The target is fatty acid binding protein 1-B.1 from zebrafish (Danio rerio), one of a family of small intracellular lipid carriers.

Target sequence: MSFTGKYQLESQEGFVEFMKAVGLPDDMIEKGKDIKSVSEIEENGNQFKVTVTTGSKVLTNSFTIGQEADIETLTGERVKTIVNREGNKLKVVLNRITSITELVDANTLVNTLTLGGLVYKRISKRVA

The binder is an antibody Fv, which starts as: VH: QVQLQQSGPRLVRPSQTLSLTCAISGDSVSAPQRFWSWIRQSPSRGLEWLGRTWYTGKWPNEYAVSVKSRITVNPDTSRNQFTLQLNSVTPEDTALYYCARAVFARMDLFFDYWGQGTLVTVSS VL: QSALTQPASVSGSPGQSITISCTGTSSDVGDYDPPTWYQQHPDKAPKVLLYYSNKRASGVSSRFSGSKSGNTASLTISGLQAEDQADYHCSSLLIDGEIVFGGGTKLTVL

Computed backbone of the complex, before any changes:
């Protein structure tokens, strides 16, 4: 399956606890906990561009599978890492955070972030 | 001020279960963002993290691979404490055992309050 | 056993600066990240000094500073004082949630 598409956040679990541990300011956490973010993924071969829009905040990252990339995190920090693909899963380690993004079916994108046992899970549905 | 007070036996026979208790004052075992942890220290291995539990509406655990098959860390909310059980001990489990509170800051998880330590000897 | 390597001992005289290293590997211990540093006086529990490589914990003197280059982190103690004589430990949170410690460094103040 292709990841290319536009996905609307349907539900999320563990947002507040996870973002406190990450170090997001309390006002951003309060604003973000109820915002249904939009994820736009462009896949061309092994080349990816991922844009996540949460209200007025836009986070864009480009990378090639298996090649080192500079990834901007939620706190604005840049991390050199490698995004790997296993079937319908994208896996990346951002310092101490493990991110797994999976197309579980043609219309459902699940992103799971883990930090020291804390789990933040996002379920998004394809809208385009 | 947060204080952690340890209790438990100091001599345990091989093959038995090591049980220690950590009583908390100045904080709640069920407070969010608190990771209740056990660490041990020996001359041969230095400091060694064993495991933790924390509250999120449930009580998840994380355990060090080296002891994962033998360890349990449990909360006791009624007494505001948490416990360590380490099954099937051998003399290699002889160490100074600490309980500690861990917290996150900037994605780093570190121990900001420690108990006084309990030296546990495992021998016949 | 430890994926974090520290020198066994370092020494310095009062007023000097000293540096203690903590070196991780790029192997399957996980991606090494800026460590936490602990000070431990004899017969006492460890006390956190720095987290995230260079952020001082509450109440820690500005004489303690940290840096990282590649897989090596450094704790620097400037203006060395007699009370700095202690064991120093680095630690890191691995991606699987384990916490590992270095072997520890004994600092002697002459």
């Amino acid at each position: 399956m292709s990841f290319t598409g536009k996905y609307q956040l349907e539900s999320q679990e563990g947002f507040v606890e996870f973002m406190k541990a990450v170090g997001l300011p309390d006002d951003m956490i309060e604003k973000g906990k109820d915002i249904k973010s939009v994820s736009e993924i462009e896949e061309n071969g092994n080349q990816f561009k991922v844009t996540v829009t949460t209200g007025s905040k836009v986070l864009t990252n480009s990378f090639t599978i298996g090649q080192e990339a500079d990834i901007e995190t939620l706190t604005g920090e840049r991390v050199k890492t490698i995004v790997n693909r296993e079937g319908n899963k994208l896996k990346v380690v951002l310092n101490r955070i493990t991110s797994i993004t999976e197309l579980v079916d043609a219309n459902t994108l699940v992103n799971t972030l883990t930090l020291g046992g804390l789990v933040y899970k996002r379920i998004s549905k394809r809208v385009a | 001020q947060v204080q952690l007070q340890q209790s438990g036996p100091r001599l345990v026979r091989p093959s038995q279960t090591l049980s220690l208790t950590c009583a908390i004052s100045g904080d709640s075992v069920s407070a969010p963002q608190r990771f209740w942890s056990w660490i041990r220290q020996s001359p041969s291995r230095g400091l060694e993290w064993l495991g933790r539990t924390w509250y999120t509406g449930k009580w998840p655990n994380e355990y060090a691979v080296s002891v994962k098959s033998r360890i349990t860390v449990n909360p006791d909310t009624s007494r505001n404490q948490f416990t360590l059980q380490l099954n099937s001990v051998t003399p290699e489990d002889t160490a100074l055992y600490y309980c500690a509170r861990a917290v996150f800051a900037r994605m780093d998880l570190f121990f900001d309050y420690w108990g006084q330590g309990t030296l546990v000897t495992v021998s016949s | 056993q430890s994926a974090l390597t520290q020198p066994a001992s370092v020494s310095g005289s009062p007023g000097q600066s000293i540096t203690i290293s903590c070196t991780g590997t790029s192997s399957d211990v996980g991606d090494y990240d800026p460590p936490t540093w602990y000070q431990q006086h004899p017969d006492k529990a460890p006390k956190v000094l720095l987290y995230y490589s260079n952020k001082r914990a509450s109440g820690v003197s500005s004489r303690f500073s940290g840096s990282k280059s590649g897989n090596t982190a450094s704790l620097t103690i400037s203006g060395l004082q007699a009370e700095d004589q202690a064991d120093y430990h680095c630690s890191s949170l691995l991606i699987d949630g384990e916490i590992v410690f270095g072997g520890g460094t004994k600092l002697t103040v002459l």

The site on the target combines helical residues (E17, K20, A21, V22), strand residues (E77, V93, I97, T98, L115, L118, V119) and loop residues (G23, N95, R96, G116, G117). Binder residues are marked VH or VL and numbered sequentially along each chain, not by an antibody scheme. Each candidate is built on and compared with the parent, the best design so far. All structures and effects on binding are computational predictions, not measurements.

## Candidate 1: VH F104M and M107W

Both changes lie in CDR-H3. VH F104 rests against target A21, L115 and L118, while VH M107 touches target V22, I97 and L115 and shares a backbone hydrogen bond with A21. The variant's predicted grip loosens sharply. The model cannot place it reliably, which suggests that at least one of these hydrophobic residues anchors the complex.

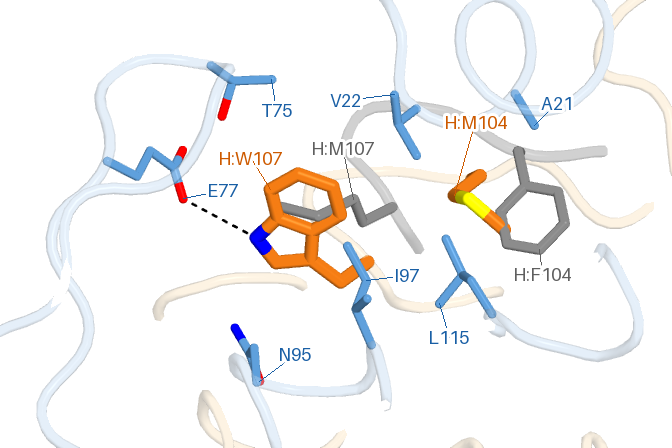
VH M107W and F104M near target A21, V22, I97 and L115, with old side chains gray, new ones orange and target residues blue. Throughout, dashed lines are the polar contacts of just the one model drawn; the description keeps to bonds found in a majority of the models.

## Candidate 2: VH A105V

VH A105, in CDR-H3, has no lasting contact with the target. Versus the parent, the variant is predicted to be the stronger binder, and A105V is kept. Valine makes no steady contact either, but the VH M107 backbone gains a hydrogen bond to target R96, while VL Y52 loses one to target E77. The branched side chain may act indirectly by restricting the loop's shape.

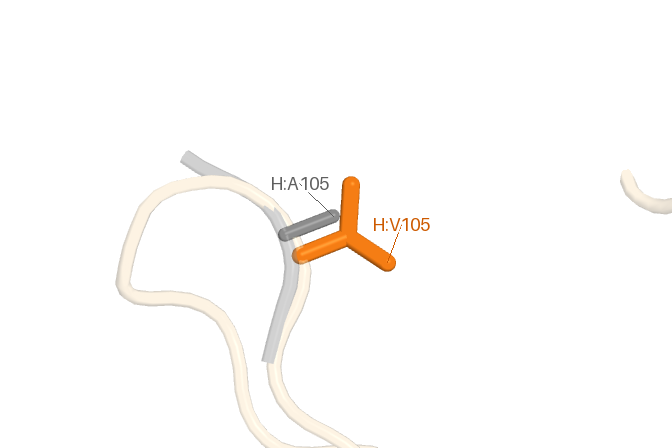
VH A105V, with no target residue near enough to draw.

## Candidate 3: VH Q33L and P60K

VH Q33, in CDR-H1, hydrogen-bonds to target E17 and leans on K20; VH P60, in CDR-H2, has no steady contact. Per the model, binding moves slightly upward, and both changes carry forward. VH L33 trades the hydrogen bond for packing against target E17, K20 and L118, while VH K60 finds no partner. Added nonpolar contact could explain the gain, though neither change is tested alone.

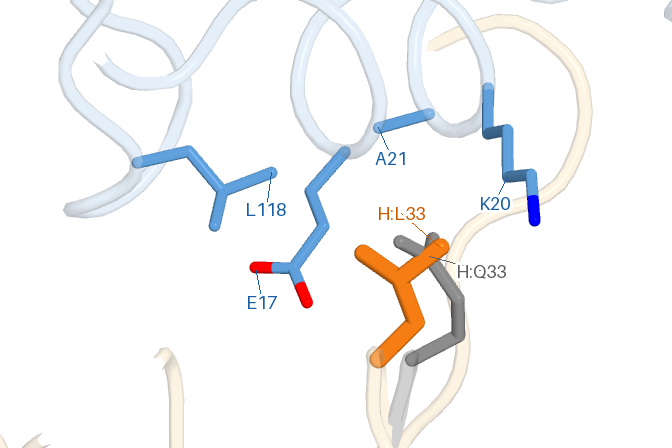
VH Q33L beside target E17, K20, A21 and L118.

## Candidate 4: VH L33K

Lysine replaces the leucine that lies against target E17, K20 and L118. With L33K, predicted affinity falls steeply, and no dependable binding geometry emerges. A positive charge is probably unwelcome beside target K20 and the nonpolar L118, despite the nearby E17.

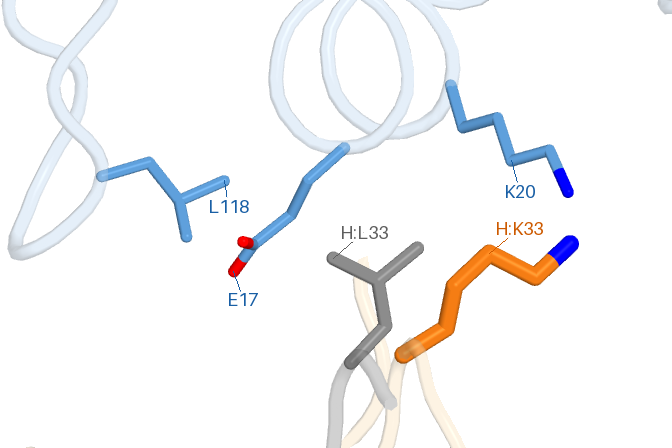
VH L33K with target E17, K20 and L118.

## Candidate 5: VH R106W and VL L93H

VH R106, in CDR-H3, grazes target A21 and V22; VL L93, in CDR-L3, sits against target R96 and G116. The modelled grip loosens greatly. VH W106 remains peripheral, and VL H93 hydrogen-bonds to target R96 but leaves G116. VL I95 also loses contact with target R96. Poorer packing around this target loop may outweigh the new bond, although removing the arginine could also matter.

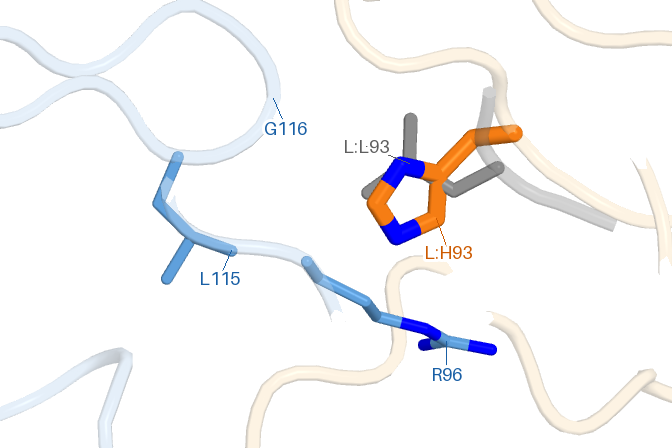
VL L93H beside target R96, L115 and G116.

## Candidate 6: VH F104L and D108Y

In CDR-H3, VH F104 covers target A21, L115 and L118, and VH D108 forms a salt bridge with target R96. The variant is expected to be a far weaker binder than the parent, and its placement is uncertain. It gives up both an aromatic ring and a paired charge, and either loss could be responsible.

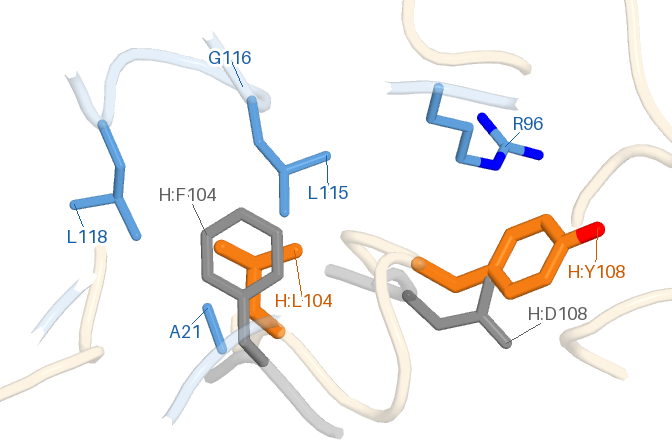
VH F104L and D108Y with target A21, R96, L115 and L118.

## Candidate 7: VH W54D and VL D31K

VH W54, in CDR-H2, lies on target G117; VL D31, in CDR-L1, has no stable contact. Computed binding moves neither appreciably up nor down, so the parent stays. Neither new residue engages the target, but VH T56 reaches target L118 and VL Y52 regains its hydrogen bond to target E77. The tryptophan seems dispensable here, perhaps because these contacts compensate.

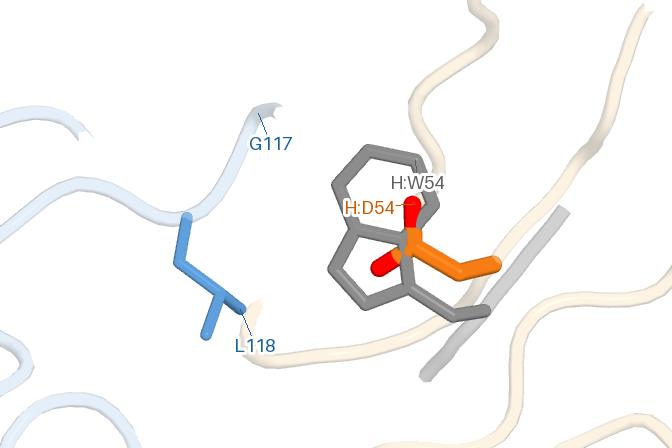
VH W54D near target G117 and L118.

## Candidate 8: VH M107P

VH M107 packs against target V22, I97 and L115, and its backbone hydrogen-bonds to A21 and R96. With M107P, predicted affinity drops sharply. Proline only brushes target N95, R96 and L115, and both hydrogen bonds disappear. Its ring lacks an amide hydrogen and constrains the backbone, which likely spoils the fit despite new contacts between VH R106 and target V22.

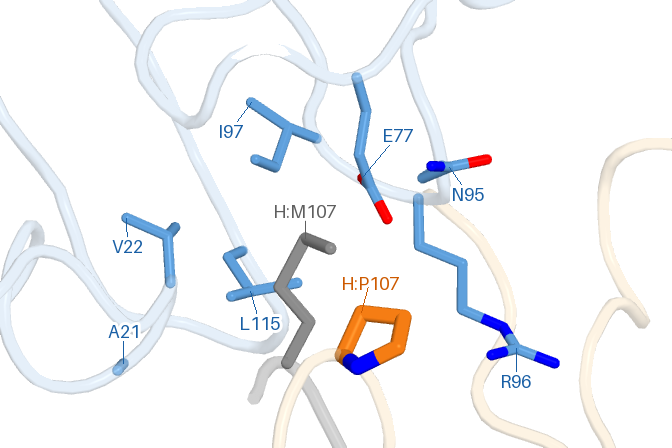
VH M107P among target A21, V22, R96, I97 and L115.

## Candidate 9: VH Y55N and R106I

VH Y55, in CDR-H2, just reaches target E17, and VH R106 skims target A21 and V22. The predicted grip loosens. Both replacements stay marginal, so their own contacts do not explain the result. Elsewhere, some contacts form, but VH L33 loses target E17 and VH M107 loses its bond to target R96, hinting at a shifted fit.

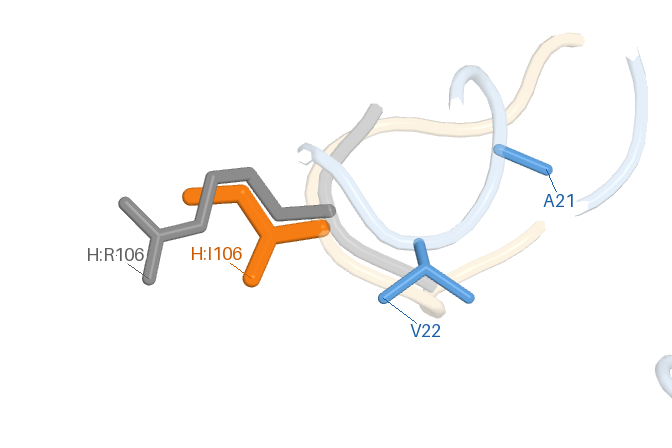
VH R106I near target A21 and V22.

## Candidate 10: VH R106Y and VL D31Y

VH R106 lies at the fringe of target A21 and V22, and VL D31 has no regular partner. Versus the parent, the variant is modelled as the weaker binder. VH Y106 makes only glancing contacts, while VL Y31 hydrogen-bonds to target T81 and touches V93. All three candidates replacing VH R106 fare worse, so arginine may support the loop, but each carries a second change.

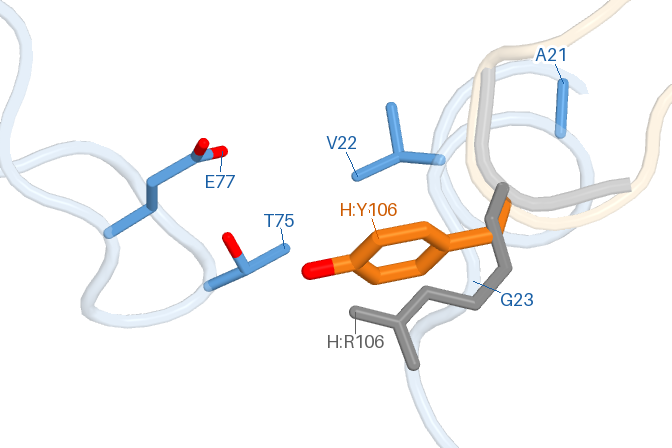
VH R106Y with target A21, V22, G23, T75 and E77.

## Candidate 11: VH P32S and W54H

VH P32, in CDR-H1, grazes target E17, and VH W54 rests on target G117. Per the model, binding moves upward, and this candidate becomes the parent. Both new residues touch the target only lightly. However, VH K60 now hydrogen-bonds to the backbone of target G117 and VH E62 packs against that glycine, while VH M107 loses its bond to target R96. A smaller ring may let CDR-H2 settle closer, or serine may relax CDR-H1; the two effects are not separated.

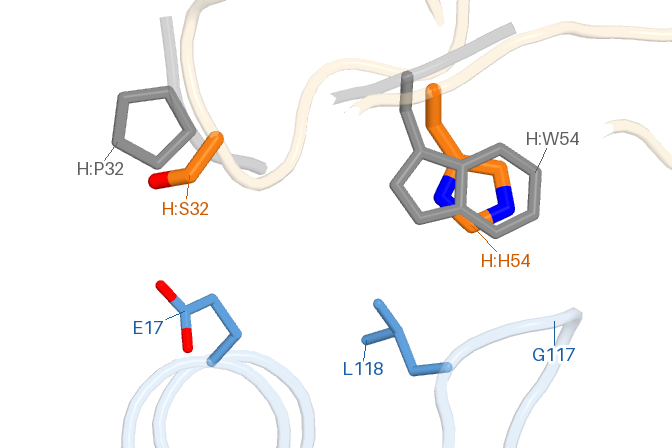
VH W54H and P32S with target E17, G117 and L118.

## Candidate 12: VH L33R and T56I

VH L33 contacts target E17, K20 and L118; VH T56, in CDR-H2, skims target E17 and L118. With these changes, computed affinity falls a long way. VH R33 forms a salt bridge with target E17 but sits near the like charge of K20, and VH I56 stays marginal. VH R52 also loses its hydrogen bond to the backbone of target G116. Repulsion is a plausible cause, consistent with VH L33K.

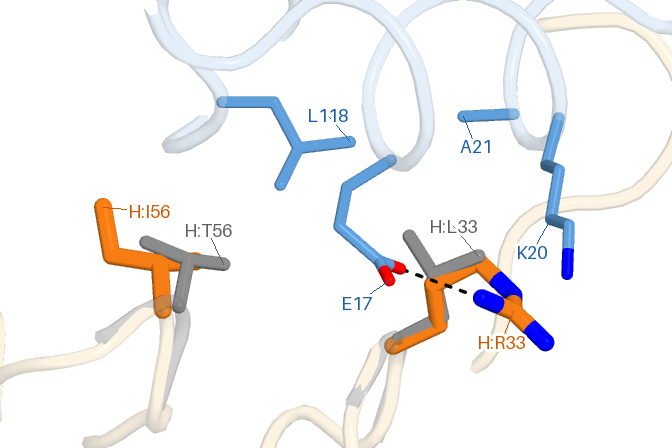
VH L33R and T56I beside target E17, K20, A21 and L118.

## Candidate 13: VH M107T

VH M107 spans target V22, I97 and L115, with a backbone bond to A21. The predicted grip neither tightens nor loosens much, and the parent is retained. Threonine loses target I97 but keeps the other contacts and adds a backbone bond to target R96. A shorter side chain apparently suffices when the backbone stays engaged.

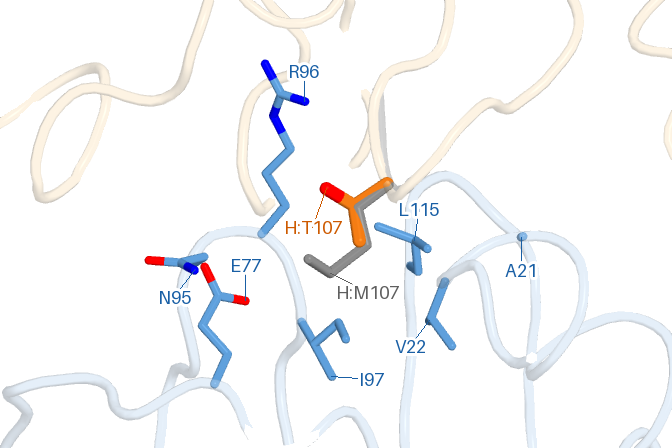
VH M107T among target A21, V22, R96, I97 and L115.

## Candidate 14: VH L33Y and H54S

VH L33 lies across target E17, K20 and L118, and VH H54 brushes target G117 and L118. The variant is predicted to bind much more weakly than the parent. VH Y33 hydrogen-bonds to the backbone of target K20 and A21 but leaves E17 and L118, and VH S54 makes no steady contact. VH R52 and E62 let go of target G116 and G117. The bulky tyrosine may displace VH, though the serine could contribute.

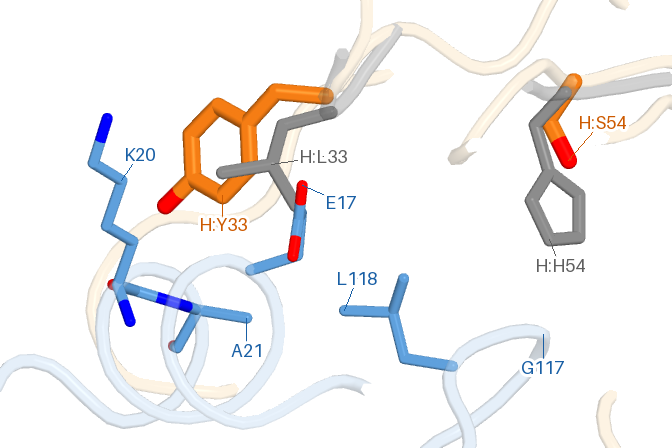
VH L33Y and H54S with target E17, K20, A21, G117 and L118.

## Candidate 15: VH M107W and VL S92Q

VH M107 engages target A21, V22, I97 and L115; VL S92, in CDR-L3, just reaches target R96. Modelled binding moves downward. VH W107 contacts target E77, N95 and L115 and lacks the A21 bond. VL Q92 packs against target R96, whose salt bridge with VH D108 is lost. Tryptophan is probably too large for methionine's niche, and glutamine may disturb the charge pair.

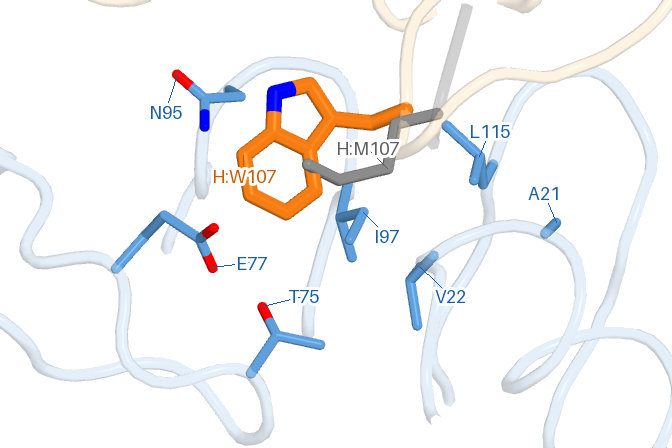
VH M107W near target A21, V22, E77, N95 and L115.

## Candidate 16: VH H54Q and M107I

VH H54 lightly touches target G117 and L118, and VH M107 nestles against target V22, I97 and L115. With this pair, predicted affinity falls heavily. VH I107 keeps the backbone bond to target A21 but swaps I97 for N95, and VH Q54 only grazes target L118. VH L33 loses target E17, and VH E62 loses target G117. Since threonine gives up I97 without penalty, these wider shifts may matter more; neither change can be singled out.

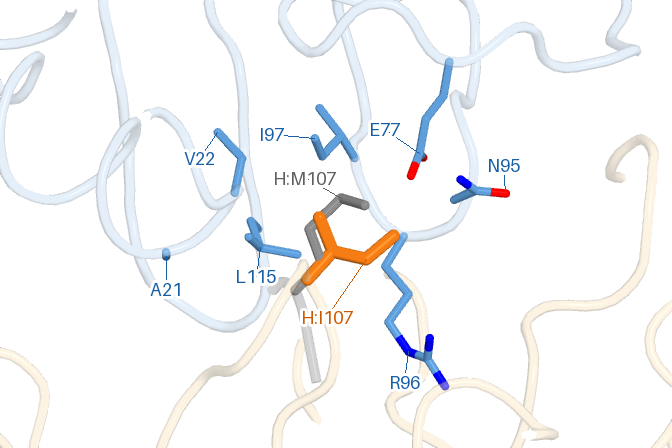
VH M107I among target A21, V22, N95, I97 and L115.

## Candidate 17: VL L93E and I95H

In CDR-L3, VL L93 contacts target R96 and G116, and VL I95 contacts target V93. The computed grip loosens. VL E93 keeps only target G116 and forms no salt bridge with R96. VL H95 retains target V93 and adds a hydrogen bond to T98, while VH R52 and E62 lose their contacts. Polar groups seem to be poor substitutes for this aliphatic pair.

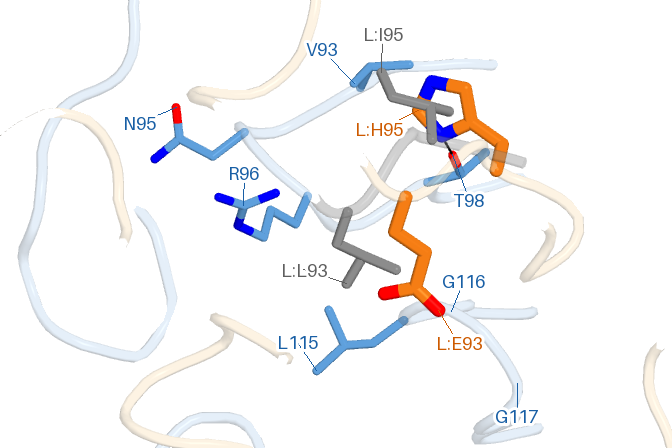
VL I95H and L93E with target V93, R96, T98 and G116.

## Candidate 18: VL P35D

VL P35, in CDR-L1, has no persistent target contact. The variant is predicted to be about as good a binder as the parent, and is not kept. VL D35 only brushes target R96, though VL S92 gains a hydrogen bond to that arginine. The new charge is probably too peripheral to help.

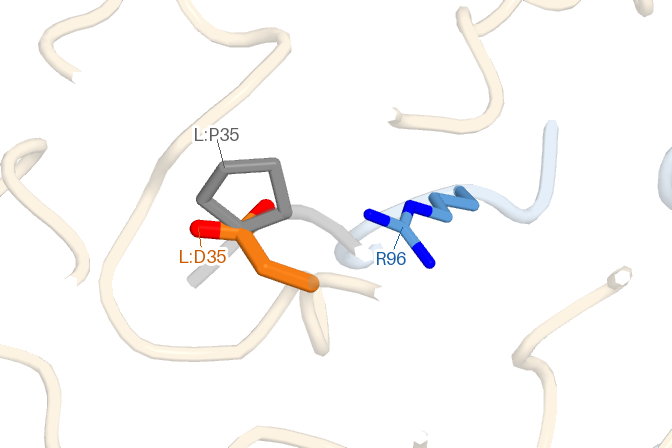
VL P35D near target R96.

## What the target wants

Candidate 11 is the best design, predicted to bind far better than the start. It carries VH P32S, Q33L, W54H, P60K and A105V.

Final sequence: VH: QVQLQQSGPRLVRPSQTLSLTCAISGDSVSASLRFWSWIRQSPSRGLEWLGRTHYTGKWKNEYAVSVKSRITVNPDTSRNQFTLQLNSVTPEDTALYYCARAVFVRMDLFFDYWGQGTLVTVSS VL: QSALTQPASVSGSPGQSITISCTGTSSDVGDYDPPTWYQQHPDKAPKVLLYYSNKRASGVSSRFSGSKSGNTASLTISGLQAEDQADYHCSSLLIDGEIVFGGGTKLTVL

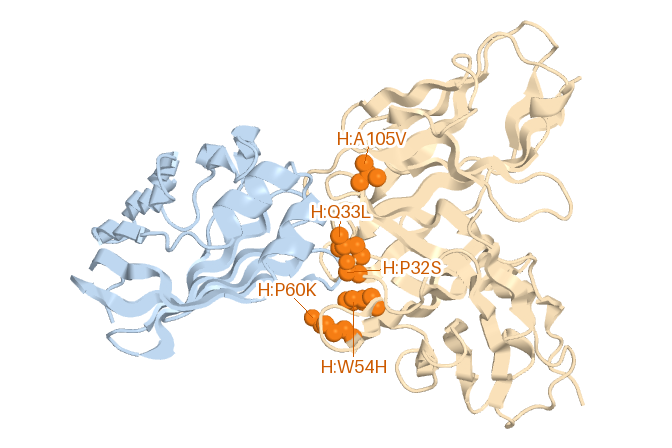
The final complex, with the target pale blue, the binder pale orange and side chains that differ from the start as orange spheres.

The predictions favor a hydrophobic CDR-H3 over target A21, V22, L115 and L118, with phenylalanine at VH 104 and methionine or threonine at VH 107, whose backbone bonds to target A21. Valine at VH 105 appears to help indirectly. Around target R96 and V93, they favor aspartate at VH 108 and aliphatic side chains at VL 93 and 95, although the evidence for these positions and VH 104 comes from paired changes.

Leucine at VH 33 suits the patch formed by target E17, K20 and L118, and VH F35 also covers L118. VH R52, K60 and E62 hold the target's G116–G117 loop, with no need for tryptophan at VH 54. The predictions argue against positive charge at VH 33 and proline at VH 107 and, less directly, against tyrosine at VH 33, tryptophan at VH 107 and hydrophobic replacements for VH R106. They give little reason to sacrifice established packing simply to add a polar contact.